# Fitting a minibinder to L-2,4-diaminobutyric acid acetyltransferase

The surface covered by this binder consisted mostly of loops on L-2,4-diaminobutyric acid acetyltransferase from Actinomycetota. A stretch rich in proline and alanine near the C-terminus joined nearby leucines to make a nonpolar patch, bordered by arginines and an aspartate. All structures and outcomes described here were computed, and none was measured experimentally.

Target sequence: MDPDDEDHPSITFRPPTPDDARVVWQMARDSGALDLNSPYAYLLVCDHFAATSLVAEEPDGRLVGFVAAYRPPTEPDVVFVWQIAVDPARRGHGIAQRMLHALVDRLLPLGVLGLTATVTPGNEPSRRLFQSLARDRRTRFEERPLYDEELFPGEGHEAEHRVLIAPLAPTAPT

Starting minibinder, 76 residues: RRRRRREEDEEEWDAFAEFLKKNYGFDLDEFEDSEEDFDRLQEGLRAYLEYLQENDPDWRDKFRRLIRRQMRWFRR

In silico complex, binder last:
């Protein structure tokens, strides 16, 4: 029972390290919405792509979200957001949106001009998240087909559409 | 070198400000921190990017200079 609701702990955003990879894998597994990759993939994200990725951390060190992202070698003007997730117990507080804004602010000085991701046609929550980023940055949101279903092994995987948010620009400081 | 970079960034900011005034009647010297002015600024930024892409082979570098200058402007 907390008698002082006015002094809530703040979430901070930082690049991951390899020590974060196990928890990041667990968040991806527990998300219910992400394709779960091998634990090794999340080690590589937290090591090789740390500079373009983020974790959301409570003051006690608990991780409550992550963004796995990189600048594609073939399109280095953009950052590609591969996966983003928030701990279900912490949803409803805008953490995913805040992580994307923090990522953009970190990457703008490095020359990133746009943010891109893929969404399946039925993934309305992710589409709305990226549309909200574009709205908050007062810029364009574009969506186009990218990977047809036939590119995926097996059956049942929907096509992936590319979303692009560009041009990225600073927002007013708060 | 910081002074050289600042001069290039300032040059690009001045070009952007002139573009806004001439083409949209928007004077950055009269900028207020209203939602309307931020909307106009961002609309102008998109229009200027399109202009650079159509007319200047160095548009990437010029746009990046503009973004760096805008970041400093917002911090004031």
């Amino acid at each position: 029972m907390d008698p002082d609701d006015e002094d809530h702990p703040s979430i901070t955003f930082r690049p991951p390290t390899p020590d974060d990879a196990r928890v990041v894998w667990q968040m991806a597994r527990d998300s219910g919405a992400l394709d779960l990759n091998s634990p090794y993939a999340y080690l590589l994200v937290c090591d090789h792509f740390a500079a373009t990725s983020l974790v959301a951390e409570e003051p006690d060190g608990r991780l409550v979200g992550f963004v796995a992202a990189y600048r594609p070698p073939t399109e280095p003007d953009v950052v590609f957001v591969w996966q983003i997730a928030v701990d279900p117990a912490r949803r409803g507080h805008g953490i995913a949106q805040r992580m994307l804004h923090a990522l953009v602010d970190r990457l703008l000085p490095l020359g990133v001009l746009g943010l891109t991701a893929t969404v399946t046609p039925g993934n309305e929550p992710s589409r709305r998240l990226f549309q909200s980023l574009a709205r908050d940055r007062r810029t364009r949101f574009e969506e186009r087909p990218l990977y047809d279903e036939e590119l995926f092994p097996g059956e049942g995987h929907e096509a992936e559409h590319r979303v692009l948010i560009a041009p990225l620009a600073p927002t007013a400081p708060t | 070198r910081r002074r050289r970079r600042r001069e290039e960034d300032e040059e690009e900011w001045d070009a952007f400000a002139e573009f806004l005034k001439k083409n949209y009647g928007f004077d950055l010297d009269e900028f207020e921190d209203s939602e309307e002015d931020f909307d106009r600024l961002q609309e102008g930024l998109r229009a200027y990017l399109e202009y650079l892409q159509e007319n200047d082979p160095d548009w990437r570098d010029k746009f990046r200079r503009l973004i760096r200058r805008q970041m400093r402007w917002f911090r004031r």

The binder met this surface with its second and third helices. Helix 2 ran past target R138, R140 and P167, offering acidic side chains to the arginines. Helix 3 covered target L108, L113 and P170 and paired its own arginines with target D77. Each mutant was made from and compared with the best design so far, called the reference, which was initially the starting design.

## L45F

Binder L45, on helix 2, only grazed target A169. Replacing it with phenylalanine was predicted to weaken binding. The mutant could not be placed reliably on the target, so the cause was uncertain, though the ring may have been too bulky for this position.

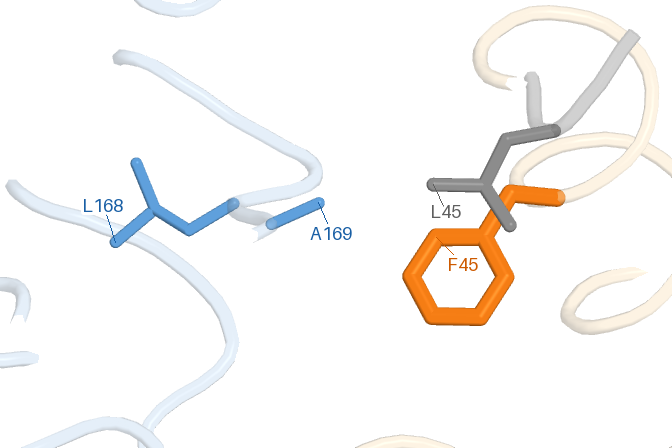
L45F beside target L168 and A169, with the old side chain in gray, the new one in orange and target residues in blue. Dashes in these pictures mark polar contacts in a single prediction; the discussion ignores those that don't recur across predictions.

## I67L

On helix 3, binder I67 rested against target L108, A169 and P170. Its isomer leucine was predicted to weaken binding. No dependable pose emerged, but since size and hydrophobicity hardly changed, the position of the side-chain branch probably mattered.

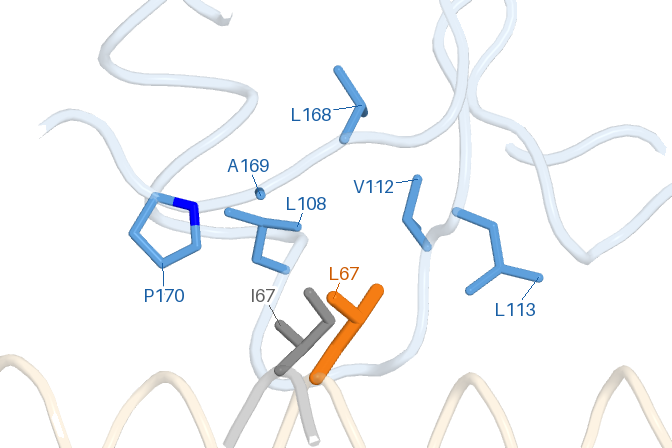
I67L among target L108, L113, A169 and P170.

## M71R

Binder M71, a turn further along helix 3, lay against target P109 and P170. Arginine here was predicted to weaken binding greatly. Its contacts could not be assigned with confidence, although a charged group would plausibly be costly to bury against proline rings.

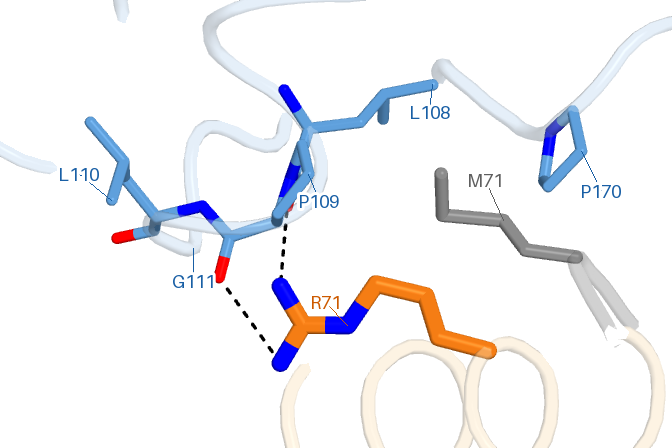
M71R near target L108, P109 and P170.

## R60I

Binder R60 formed a salt bridge from helix 3 to target D77. With isoleucine in its place, predicted binding was much weaker. The modelled complex was unreliable, but isoleucine cannot pair with a carboxylate, and losing that attraction was a likely cause.

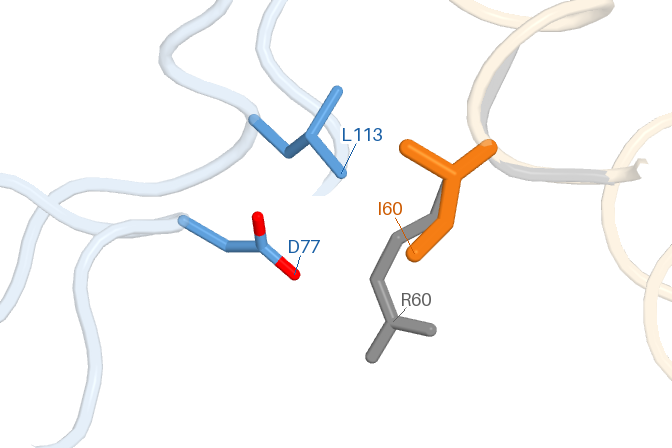
R60I superposed on the reference pose, with target D77 and L113.

## Q42I

From helix 2, binder Q42 leaned on target R138 and hydrogen-bonded to the backbone of P170. The isoleucine replacement was predicted to weaken binding. There was no trustworthy pose to show why, though a short, β-branched side chain may have lacked the reach and flexibility of glutamine.

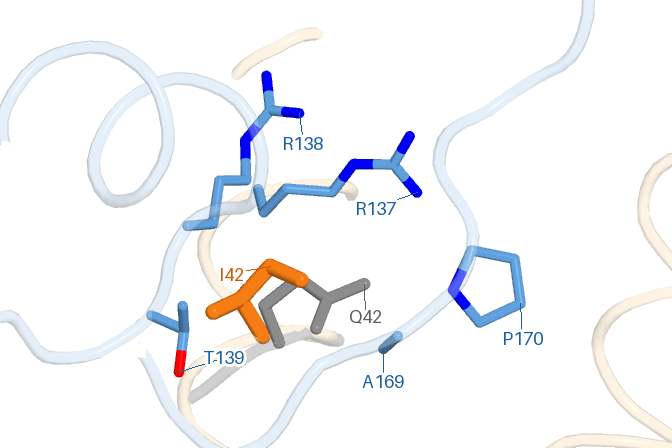
Q42I overlaid on the reference pose, with target R138, A169 and P170.

## F38V/R46P/F74Y

Binder F38 touched target R138 and A172. Binder R46, also on helix 2, hydrogen-bonded to the target R138 backbone and touched P167, close to the like charge of R140. On helix 3, F74 covered target P170 through P173. Together, the replacements left predicted binding about the same and were not kept.

V38 retained target A172, P46 met R140 and P167, and Y74 covered the same loop as before. Elsewhere, binder D39 gained packing against target R138 and binder M71 against target L108, while binder E35 lost its salt bridge. Gains and losses may have cancelled.

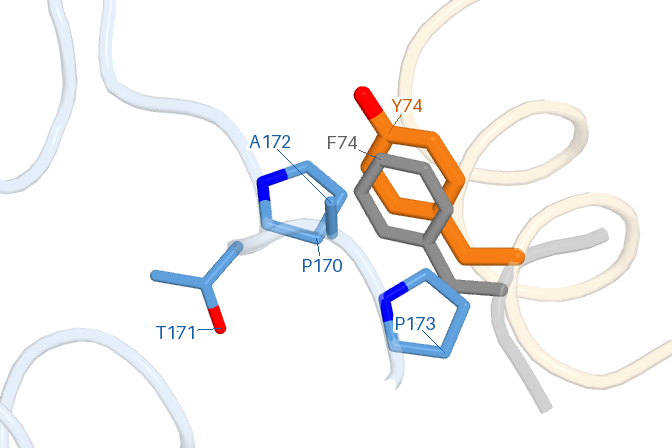
F74Y alongside target P170, T171, A172 and P173.

## F38V/E50D/M71L

This mutant altered binder F38, which touched target R138 and A172; E50, salt-bridged from helix 2 to target R140; and M71, against target P109 and P170. The combination was predicted to weaken binding. It gave no reliable pose, and the loss could not be assigned to any single replacement.

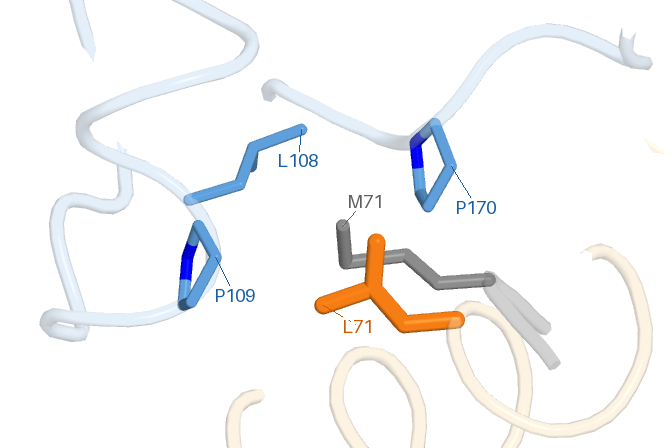
M71L with target L108, P109 and P170.

## R46H

Here binder R46 alone was replaced, at its site between the target R138 backbone, R140 and P167. Histidine made no appreciable difference to predicted binding, so the starting design remained the reference. H46 hydrogen-bonded to target T139 and lay against T139 and P167. One polar contact apparently substituted for another, suggesting that arginine was dispensable.

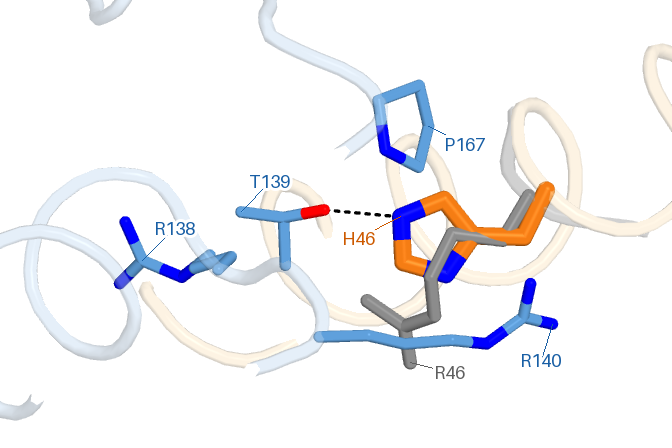
R46H near target R138, T139, R140 and P167.

## L49W

Binder L49, on helix 2, contacted only target P167. Tryptophan was predicted to strengthen binding, and this mutant became the reference.

W49 kept target P167 and also reached L113 and A166, so the broad indole probably covered nonpolar surface that leucine could not span. Other contacts shifted too: binder F38, R46 and R60 picked up target T171, T139 and L113, respectively. Binder R46 no longer sat close to target R140, and binder F74 lost target A172.

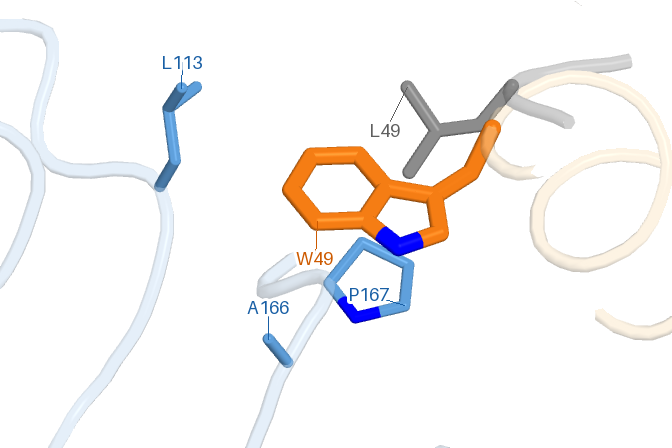
L49W with target L113, A166 and P167.

## Q70E

Binder Q70, on helix 3, sat against target P170. Predicted binding weakened with glutamate. E70 still touched the same proline, so the contacts did not explain the result, although partly shielding a carboxylate from water may have carried a cost.

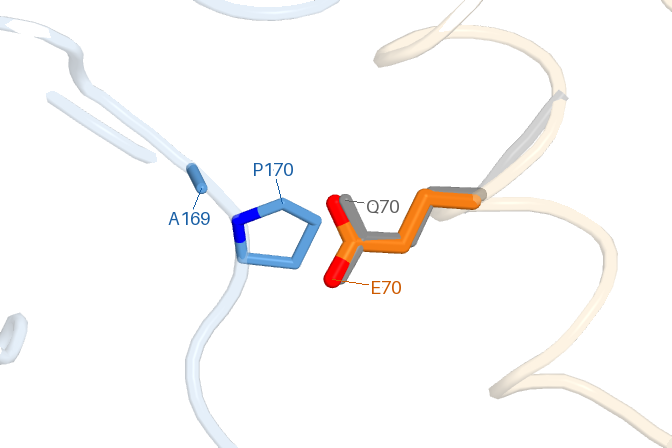
Q70E beside target A169 and P170.

## E35D

Binder E35 reached from helix 2 to form a salt bridge with target R138. Shortening it to aspartate left predicted binding essentially unchanged, and the reference kept glutamate. D35 made no persistent contact with the target. The bridge therefore seemed to contribute little, perhaps because binder D39 also paired with that arginine.

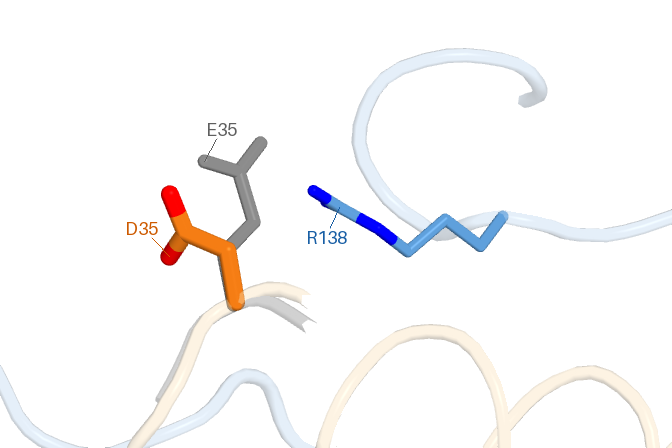
E35D and target R138.

## R46V/M71I/F74Q

In the reference, binder R46 hydrogen-bonded to the target R138 backbone and touched T139 and P167. Binder M71 contacted target L108, P109 and P170, and binder F74 lay on target P170 and T171. The triple replacement was predicted to strengthen binding and was carried forward with W49.

V46 sat against target R140 and P167, I71 retained L108 and P109, and Q74 hydrogen-bonded to the T171 backbone. Binder F38 lost its contact with target R138. Removing a positive charge near the target's arginines may have helped, as may the new hydrogen bond, but no mutant separated these contributions.

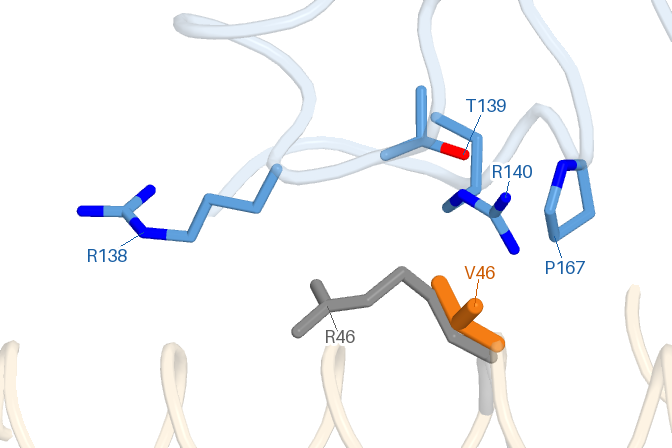
R46V among target R138, T139, R140 and P167.

## L45I/F63Q/I67V

Binder L45 now brushed target P167 and A169, while on helix 3, F63 rested on target P167 and I67 on A169 and P170. Changing all three was predicted to weaken binding, and the reference stood.

I45 only skimmed target P167, Q63 lay against L113 instead of P167, and V67 made glancing contact with L108 and L168. Thinner nonpolar packing over the target's C-terminal loop was a plausible cause, though the individual effects were unresolved.

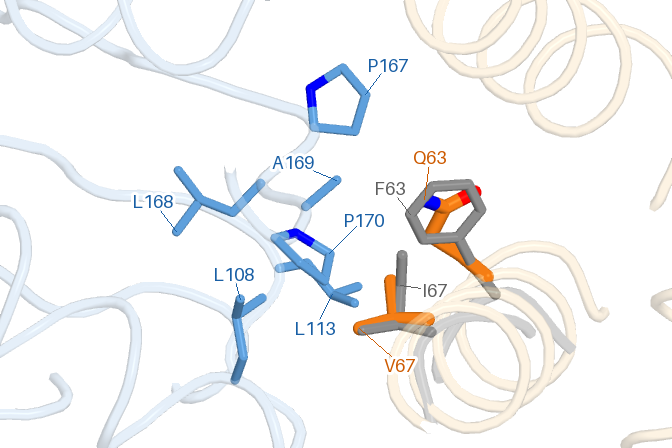
I67V and F63Q with target L108, L113 and P167 through P170.

## Q42M

Binder Q42 still lay against target R138 and hydrogen-bonded to the P170 backbone. Methionine was predicted to strengthen binding, giving a new reference.

M42 gave up the hydrogen bond and contacted target R138 and A169, while binder F38 regained target R138. Isoleucine could not have made that bond either, yet had fared worse. A flexible, unbranched chain probably suited the site better, although the two replacements were tested in different backgrounds.

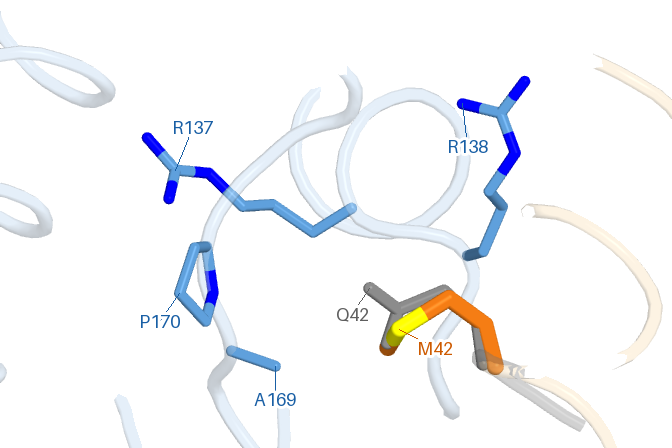
Q42M near target R137, R138, A169 and P170.

## E50D

Binder E50 was paired with target R140. With aspartate there, predicted binding strengthened, and the replacement was kept.

D50 preserved the salt bridge, while binder V46 lost contact with target R140. The shorter side chain may have held the charge pair with less loss of freedom, but the contacts alone did not explain the gain. E50D had also been part of the weaker F38V/E50D/M71L mutant, where its companions or the different background may have masked a benefit.

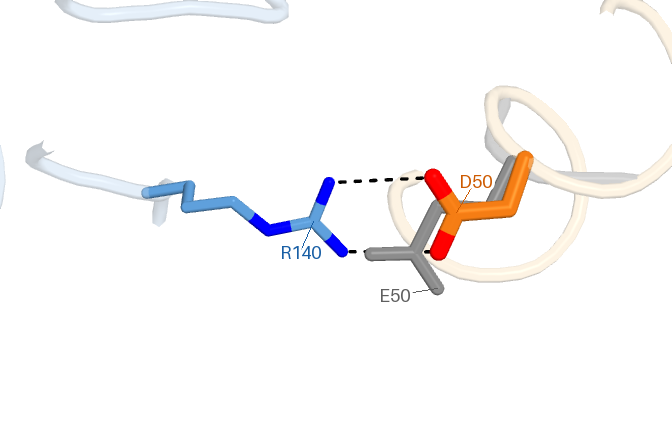
E50D and target R140.

## Q42M/R46V/L49W/E50D/M71I/F74Q

The best design carried these six replacements and was predicted to bind far more strongly than the start, with a confidently modelled interface.

Final sequence: RRRRRREEDEEEWDAFAEFLKKNYGFDLDEFEDSEEDFDRLMEGLVAYWDYLQENDPDWRDKFRRLIRRQIRWQRR

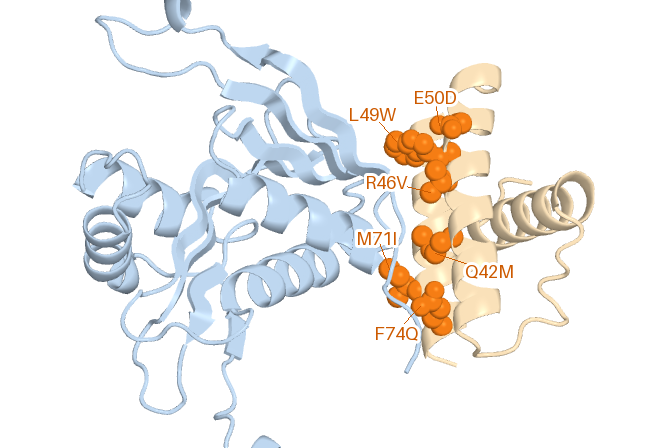
The final complex, with the target in pale blue, the binder in pale orange and side chains that differ from the start as orange spheres.

The predictions favored a closely fitted nonpolar centre with complementary charges around it. In the centre, they preferred tryptophan at binder position 49 across target L113, A166 and P167, and methionine at 42 against target R138 and A169, with binder L45, F63 and I67 retained. At the edges, binder D39 and D50 paired with target R138 and R140, and binder R60 and R64 with target D77. Binder V46, I71 and Q74 were favored as a set, while position 35 tolerated a shorter acid.

The predictions argued against removing binder R60, placing glutamate at 70 or arginine at 71 beside the target's prolines, and using phenylalanine at 45, isoleucine at 42 or leucine at 67. At those last three positions hydrophobicity alone was not enough, and the side chain apparently also needed a shape that fitted.